# Nanobody design against 5-carboxymethyl-2-hydroxymuconate delta-isomerase

Bacterial target sequence: MPHFVIDCSENILEHYSEAYILEQIHVLANSSGLFNEKDIKVRMNPFSTYLVANQREDFIHIFSHIMQGRTTEQKAALSRLVVTRLIELLPSFSHITMNVAEFEKATYCNRNTM

Starting nanobody, numbered sequentially along the chain: DVQLVESGGGLVQAGGSLGLSCAASGTIDRYSIVGWYRQAPGKQREMVATSLSEDRLYYADSAKGRFTISRDNAKNTVYLQMNSLKPEDTAVYYCNYFRVGGGLGPASYWGQGTQVTVSS

Predicted structure:
Amino acid sequence: MPHFVIDCSENILEHYSEAYILEQIHVLANSSGLFNEKDIKVRMNPFSTYLVANQREDFIHIFSHIMQGRTTEQKAALSRLVVTRLIELLPSFSHITMNVAEFEKATYCNRNTM
Amino acid sequence: DVQLVESGGGLVQAGGSLGLSCAASGTIDRYSIVGWYRQAPGKQREMVATSLSEDRLYYADSAKGRFTISRDNAKNTVYLQMNSLKPEDTAVYYCNYFRVGGGLGPASYWGQGTQVTVSS
């Protein structure tokens, strides 16, 4: 049930393939130990039009949503892991960010809980 | 703390081959991301090849079909076989080891680099 959505400036594709970025995020999420690997979902939106601080500056943001029940420390470690690696991969990007949001278990529904 | 030592660089004629190796003092396991990067004078460091796992290998477009990354986990060593070398491959080549987990958190380690010079 964890979802990782990559919003970024499209020029990232001058440095790395989409497949590489997707699998890089998958491997990092899996290595956190917080998830069953089979539940991890990763997808990417490279934007051709965007503004950061009203300028066309390069960016990447990872939106993550995970099931409730992890501690604040566990969630902070997840975002630090991902951002630490992305800073190395994208030294020219000034805007590298990630948030960790939670699904409320009582309102989360999937095919298997029906 | 992990130390990385690259070897195998040198001067080679265009069309030639070089094999690079990188010995790691730490264990290479399923969570270890290893790769080769290069930096030419006046340019930013760029990825050449990355091994996300034994089965998941990625190459820069400039390296595809000519370079092969491999690893020997028993020896904690990463290799880059470079064939059909071109003058534009001239750079310092760096080994990278990115470790996840453990009590120390995520950490990245870089070698000091090995010079590859391809003459025309």
């Amino acid at each position: 049930m964890p979802h990782f959505v990559i919003d970024c400036s499209e020029n990232i594709l001058e440095h790395y393939s989409e497949a590489y970025i997707l699998e890089q995020i998958h491997v990092l999420a899996n290595s956190s130990g917080l998830f069953n690997e089979k539940d991890i979902k990763v997808r990417m939106n490279p934007f051709s039009t965007y503004l950061v601080a009203n300028q066309r500056e390069d960016f990447i943001h990872i939106f993550s949503h995970i099931m409730q029940g992890r501690t604040t420390e566990q969630k902070a470690a997840l975002s630090r892991l991902v951002v630490t690696r992305l800073i190395e991969l994208l030294p020219s990007f000034s805007h590298i960010t990630m948030n960790v949001a939670e699904f409320e278990k009582a309102t989360y529904c999937n095919r298997n809980t029906m | 703390d992990v130390q990385l030592v690259e070897s195998g660089g040198g001067l080679v004629q265009a069309g030639g081959s070089l094999g690079l190796s990188c010995a790691a003092s730490g264990t290479i396991d399923r969570y270890s991301i290893v790769g080769w990067y290069r930096q030419a004078p006046g340019k930013q460091r760029e990825m050449v090849a990355t091994s996300l796992s034994e089965d998941r290998l990625y190459y820069a477009d400039s390296a595809k079909g000519r370079f092969t990354i491999s690893r020997d986990n028993a020896k904690n060593t990463v290799y880059l076989q470079m064939n059909s070398l071109k003058p534009e491959d001239t750079a310092v080549y760096y080994c990278n080891y990115f470790r996840v987990g453990g009590g120390l958190g995520p950490a990245s380690y870089w070698g000091q680099g090995t010079q590859v010079t391809v003459s025309s």

All structures and outcomes here were computed, and no affinity was measured.

## CDR1 and CDR2 at the Tyr20–Val27 helix

Swapping in S32L and L52F gave a binder predicted to be stronger than the starting design, and it became the current lead. In CDR2, Leu52 had rested against the target's Glu23, Gln24 and Val27. Phe52 kept these contacts and also reached Tyr20, so the broader ring probably covered the helix better. CDR1 position 32 had no lasting contact with either side chain, although its contribution was not tested separately.

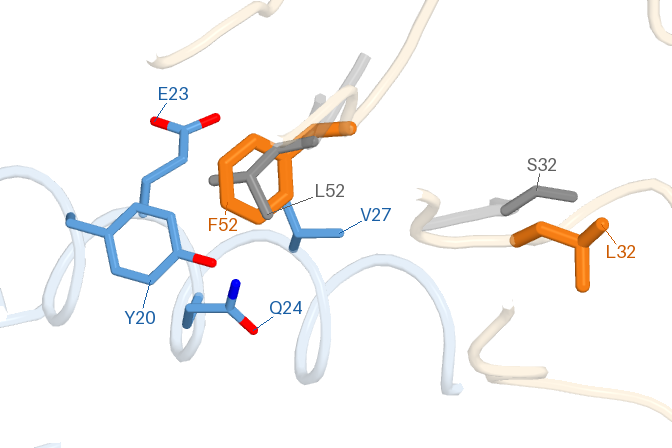
L52F and S32L near target Tyr20, Glu23, Gln24 and Val27, with old side chains gray, new ones orange and target residues blue. These views use one predicted model apiece and draw its polar contacts as dashes; the text follows the consensus of the predictions, so the two can differ.

Per the model, binding after I33K fell far below that of the current lead. Ile33 in CDR1 had lain against the target's Val27, whereas the lysine variant could not be placed reliably. A charged group was probably a poor replacement on this hydrophobic spot.

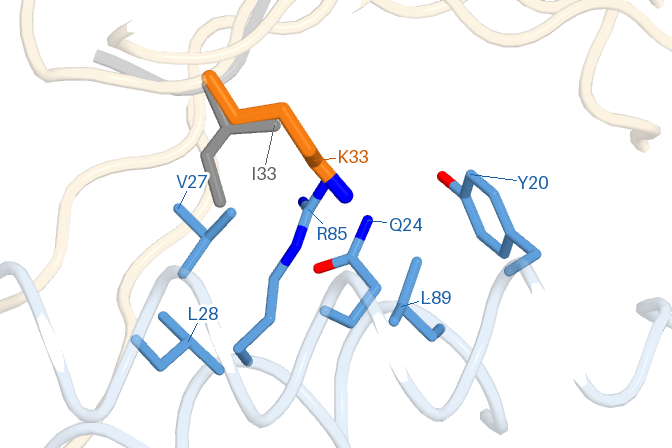
I33K overlaid on the earlier design's pose, near target Gln24, Val27 and Leu28.

## CDR3 at the Leu81–Glu88 helix, and CDR2 positions 57 and 58

The binder bearing Y58S, N96Q, G105E and P106R was predicted to underperform the current lead by a wide margin. In CDR2, Tyr58 had covered the target's Ala19, Tyr20 and Glu23, an area serine is too small to span. In CDR3, Asn96 had hydrogen-bonded to target Arg85, Gly105 had grazed Arg80, and Pro106 had met Leu81 and Thr84. No dependable complex emerged to show which change mattered.

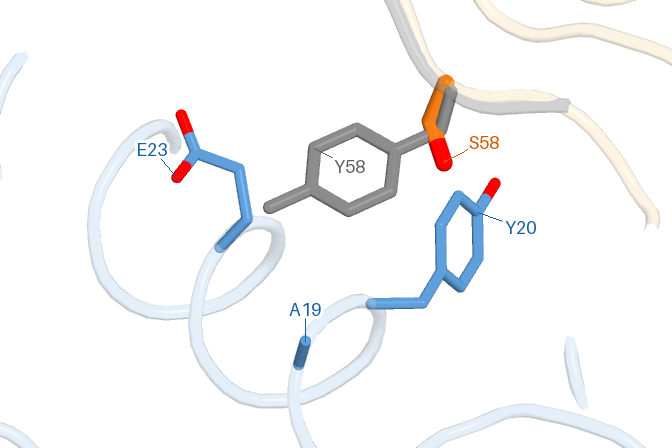
Y58S overlaid on the earlier design's pose, beside target Ala19, Tyr20 and Glu23.

Under Y58S, F98R, P106Y and S108R, the predicted interface became far weaker, again without a trustworthy structure. Besides losing the Tyr58 ring, the binder gave up Phe98, which had sat against target Leu28, Leu81, Thr84 and Arg85. Pro106 and the Ser108 hydrogen bond to target Glu88 were also replaced. Arginine at 98 may have been repelled by Arg85, but that was only one possible cause.

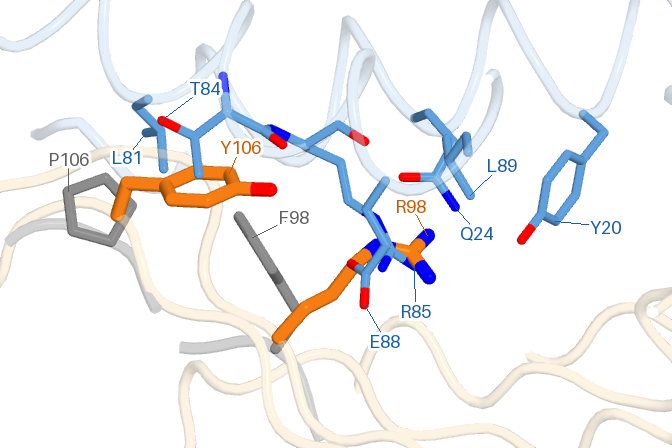
F98R and P106Y overlaid on the earlier design's pose, near target Leu81, Thr84, Arg85 and Glu88.

The binder with P106A was a stronger predicted hit than the current lead and replaced it. Ala106 kept proline's contact with target Thr84 but left Leu81, while the binder's Leu104 gained contacts with target Ser32 and Ala77. Removing the rigid proline probably let CDR3 settle differently.

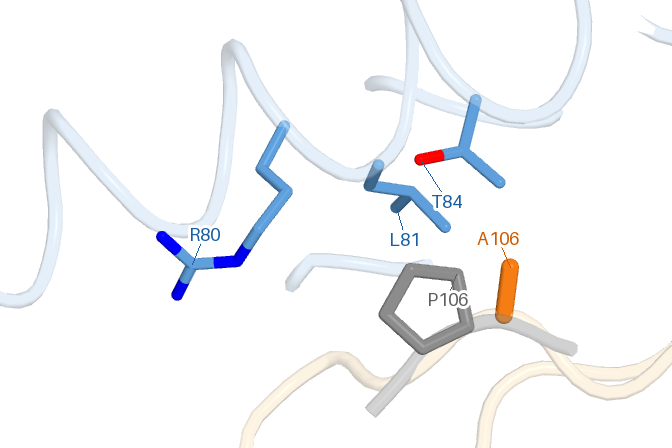
P106A beside target Arg80, Leu81 and Thr84.

Given L57D, the model expected diminished binding relative to the current lead. Neither leucine nor aspartate at this CDR2 position touched the target consistently, so the contacts did not explain the loss.

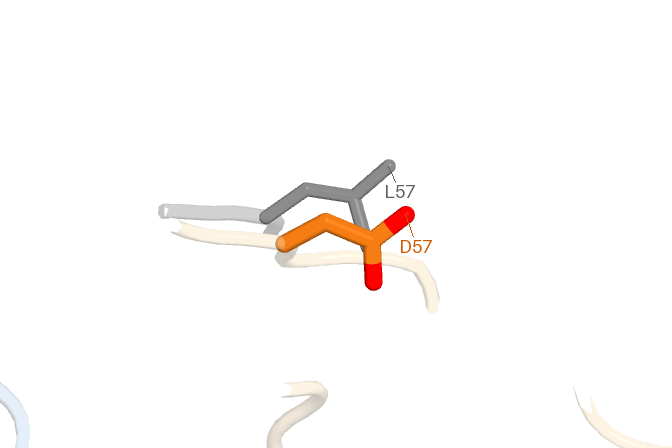
L57D, with no target residue near enough to be drawn.

## Contacts across both helices

Swapping in T50A, F52V, N96D and S108G left a far weaker predicted binder than the current lead. In CDR2, Ala50 still touched target Tyr20 but lacked threonine's hydrogen bond, and Val52 retained only Val27 from the ring's footprint. In CDR3, Asp96 formed a salt bridge with target Arg85 but also sat near the like charge of Glu88. Gly108 and the framework's Trp110 no longer hydrogen-bonded to Glu88. These losses apparently outweighed the salt bridge and a new bond from binder Tyr37 to target Tyr20.

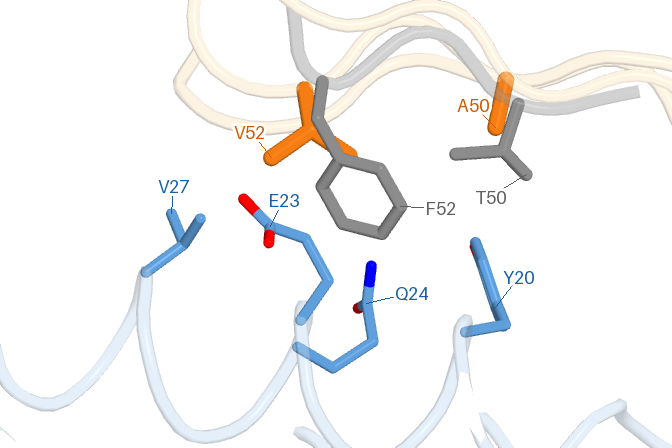
F52V and T50A near target Tyr20, Glu23, Gln24 and Val27.

Modelled binding after L32Y, F52W, L104F and A106G moved sharply downward from the current lead. Despite its size, Trp52 reached only target Glu23 and Val27, losing Tyr20 and Gln24. Phe104 lost leucine's contacts with target Ser32 and Ala77, Gly106 left Thr84 and only brushed Leu81, and Tyr32 stayed off the target. Larger rings did not appear to improve the fit here.

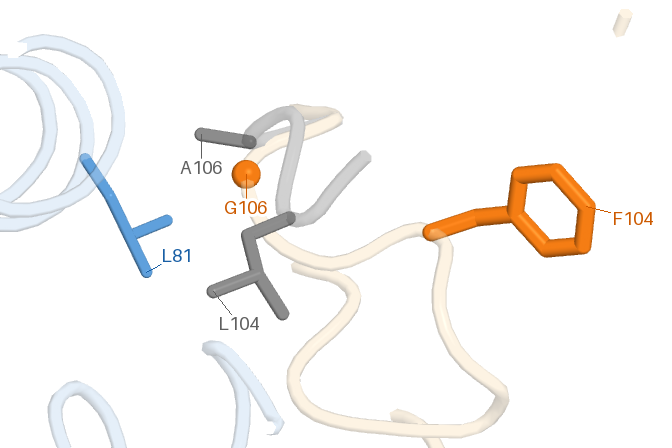
L104F and A106G near target Leu81, with the old binder overlaid on the new pose.

The binder bearing F98L and V100I underperformed the current lead in the prediction. Leu98 only skimmed target Leu28 and Arg85, where phenylalanine had made firm contact. Ile100, also in CDR3, kept valine's contact with target Ser31 but lost Leu81. The binder's Ala106 left Thr84 and its Trp110 left Glu88, suggesting a looser hold on that helix.

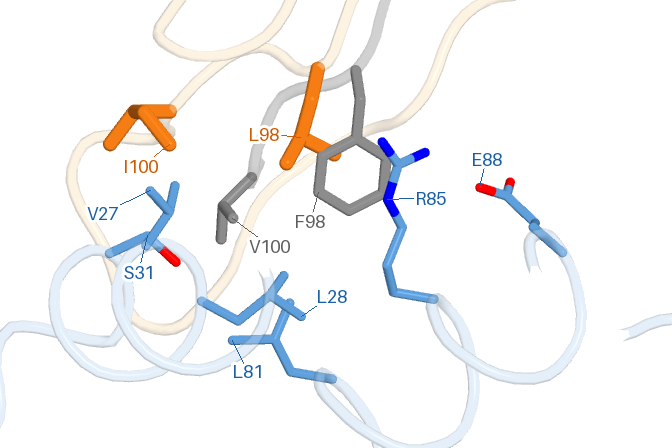
F98L and V100I near target Leu28, Ser31, Leu81 and Arg85.

Under L32S, F52L, V100I and A107S, the modelled interface became far weaker than the current lead's. Leu52 held target Glu23 and Gln24 but lost Tyr20 and Val27, consistent with a preference for phenylalanine. Ile100 added target Leu28 to valine's contacts, yet the binder's Leu104 lost Ser32 and Ala77. Binder positions 32 and 107 had no stable contact before or after.

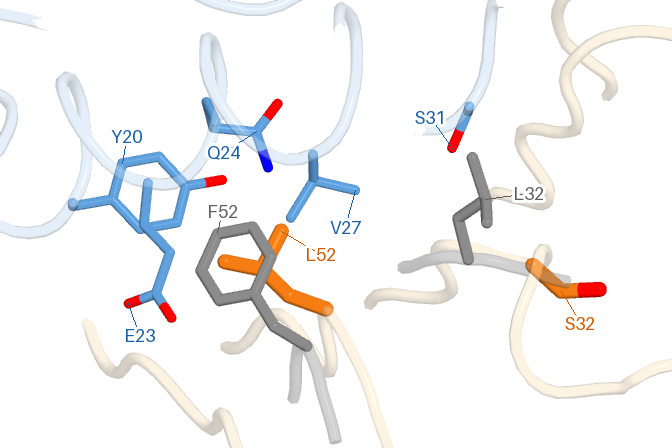
F52L and L32S near target Tyr20, Glu23, Gln24, Val27 and Ser31.

The binder with F98E was a weaker predicted hit than the current lead. Glu98 made a salt bridge with target Arg85 and a hydrogen bond to Gln24, but gave up the ring's contact with Leu28. The binder's Val100 and Leu104 also lost target Leu81 and Ala77, respectively. The polar gains probably did not repay the lost hydrophobic contact and the cost of stripping water from a carboxylate.

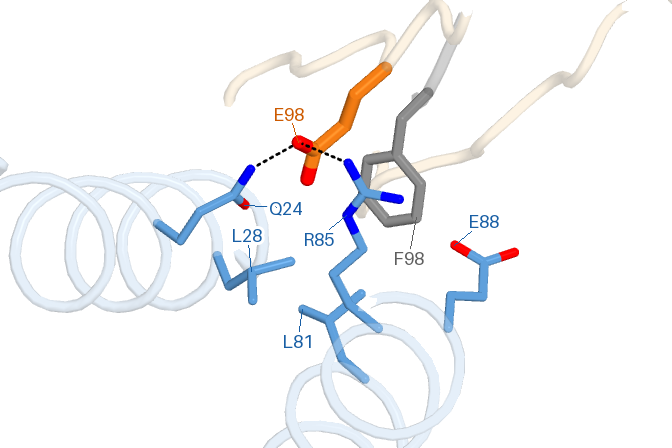
F98E among target Gln24, Leu28, Leu81, Arg85 and Glu88.

## The polar contacts at Glu23, Arg85 and Glu88

Given R56H, N96Q, V100Q and A106L, the model expected greatly diminished binding against the current lead. In CDR2, His56 replaced arginine's salt bridge to target Glu23 with a hydrogen bond. Gln96, longer than asparagine, lost the bond to target Arg85. Gln100 bonded to the backbone of target Ser31 but left Leu81, and Leu106 moved from Thr84 to Leu81. The weakened polar pairings plausibly contributed.

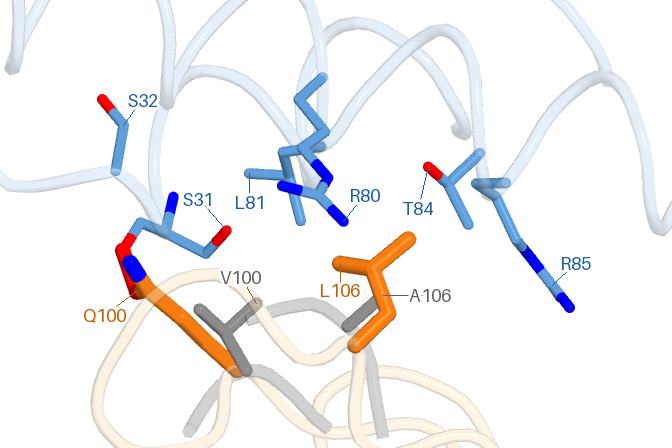
A106L and V100Q near target Ser31, Leu81 and Thr84.

Swapping in R56K, Y58N, L104M and S108G produced a far weaker predicted binder than the current lead. Lys56 kept the positive charge but lost the salt bridge to target Glu23, suggesting that arginine's shape mattered too. Asn58 still hydrogen-bonded to Glu23 but no longer covered Ala19 and Tyr20. Met104 lost leucine's contacts, and the hydrogen bonds from binder positions 108 and 110 to target Glu88 disappeared.

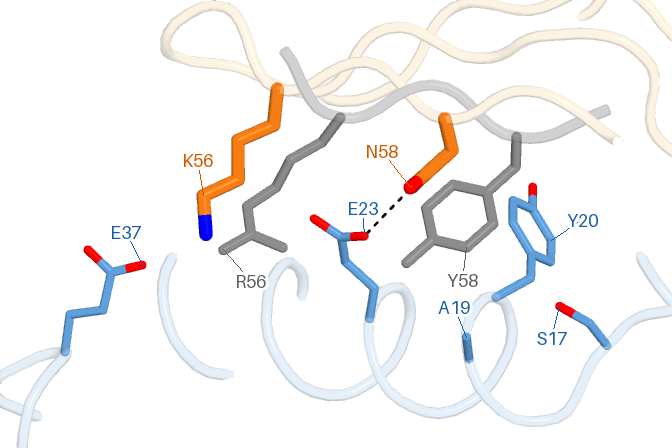
Y58N and R56K near target Ala19, Tyr20, Glu23 and Glu37.

## The CDR2 and CDR3 loops and their flanks

Per the model, binding after E54G, D55G, F98L and G102E moved upward, and this variant became the current lead. Binder positions 54, 55 and 102 had no persistent target contact before or after. Leu98 stayed against target Arg85 but left Leu28, and Val100 lost Ser31 and Leu81. Meanwhile, the binder's Gly105 formed a backbone-to-backbone hydrogen bond with target Ser31, and its Tyr37 bonded to Tyr20. The loops may have reseated, but no single mutation could be credited, especially as F98L had fared worse alongside V100I.

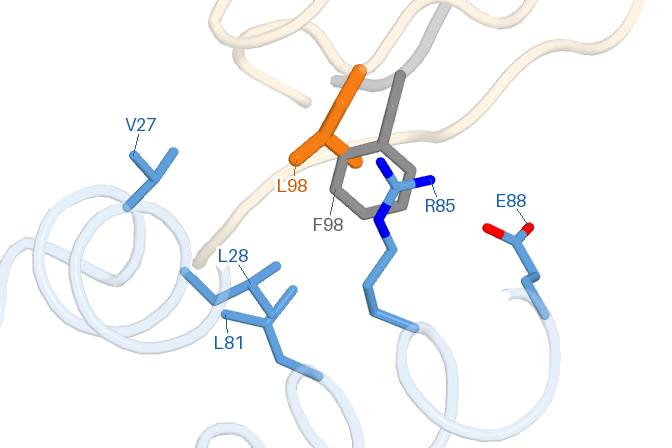
F98L near target Leu28, Leu81, Arg85 and Glu88.

The binder bearing T50Y, Y58E, N96L and L104F was predicted to fall far short of the current lead, and its placement was uncertain. Tyr50 may have crowded target Tyr20, to which threonine had bonded, and Glu58 may have been repelled by Glu23. Leu96 could not hydrogen-bond to target Arg85, while Phe104 replaced a leucine that had been resting on Gln74.

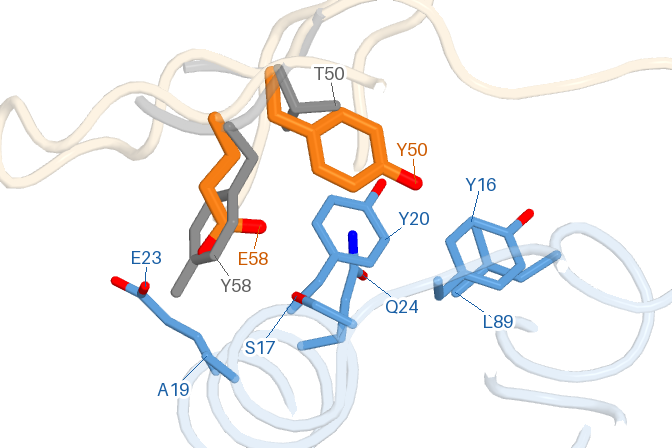
Y58E and T50Y overlaid on the earlier design's pose, near target Ala19, Tyr20 and Glu23.

Under L32F, Y58W, L98F and G105M, the predicted interface became weaker than the current lead's. Trp58 still covered target Ala19 and Tyr20 but lost tyrosine's hydrogen bonds to Glu23 and the Ala19 backbone. Phe32 lost the contact that leucine had by then acquired with target Val27, and Met105 lost the backbone bond to Ser31. Phe98 regained target Leu28, apparently without making up the difference.

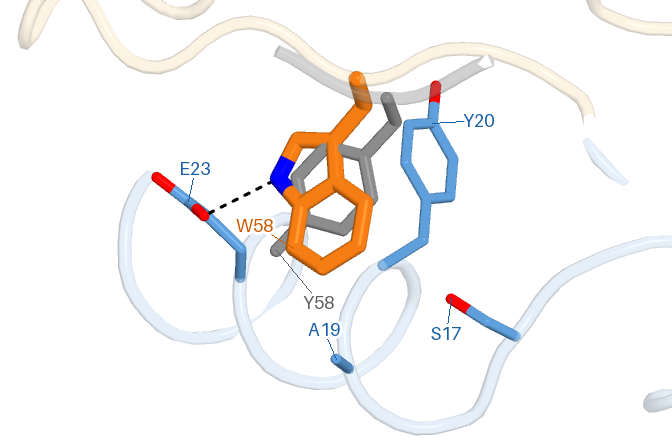
Y58W beside target Ser17, Ala19, Tyr20 and Glu23.

## The resulting interface

The best design carried S32L, L52F, E54G, D55G, F98L, G102E and P106A. It was predicted to bind far better than the starting nanobody, with a confidently modelled interface.

Final sequence: DVQLVESGGGLVQAGGSLGLSCAASGTIDRYLIVGWYRQAPGKQREMVATSFSGGRLYYADSAKGRFTISRDNAKNTVYLQMNSLKPEDTAVYYCNYLRVGEGLGAASYWGQGTQVTVSS

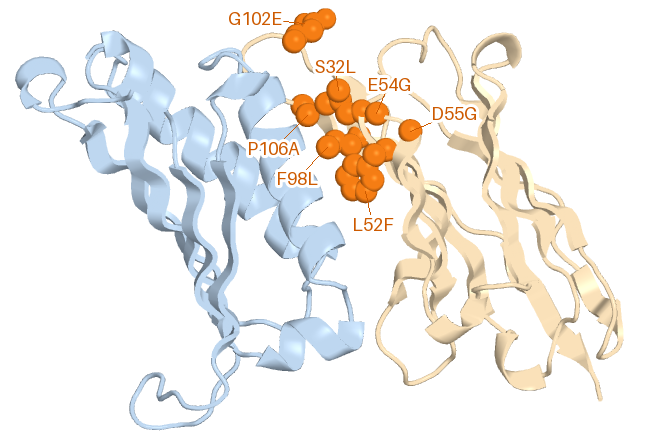
The whole final complex, with the target pale blue, the binder pale orange and side chains that differ from the start as orange spheres.

Along the target's Ala19–Val27 stretch, the predictions favored Phe52 and Tyr58 as covering rings, Thr50 and Tyr37 as hydrogen-bond partners for Tyr20, Arg56 paired with Glu23, and hydrophobic Ile33 against Val27. At the target's Arg85 and Glu88, they favored neutral hydrogen bonding from Asn96, Ser108 and Trp110. In the rest of CDR3, they favored phenylalanine or leucine at 98, leucine at 104, glycine at 105 and alanine over proline at 106.

Single mutations argued against lysine at binder position 33, aspartate at 57 and glutamate at 98, even though the last made a salt bridge. With less certainty, because the mutations came in groups, the predictions also discouraged shrinking or enlarging the rings at 52 and 58, or giving up the polar contacts with target Glu23, Arg85 and Glu88.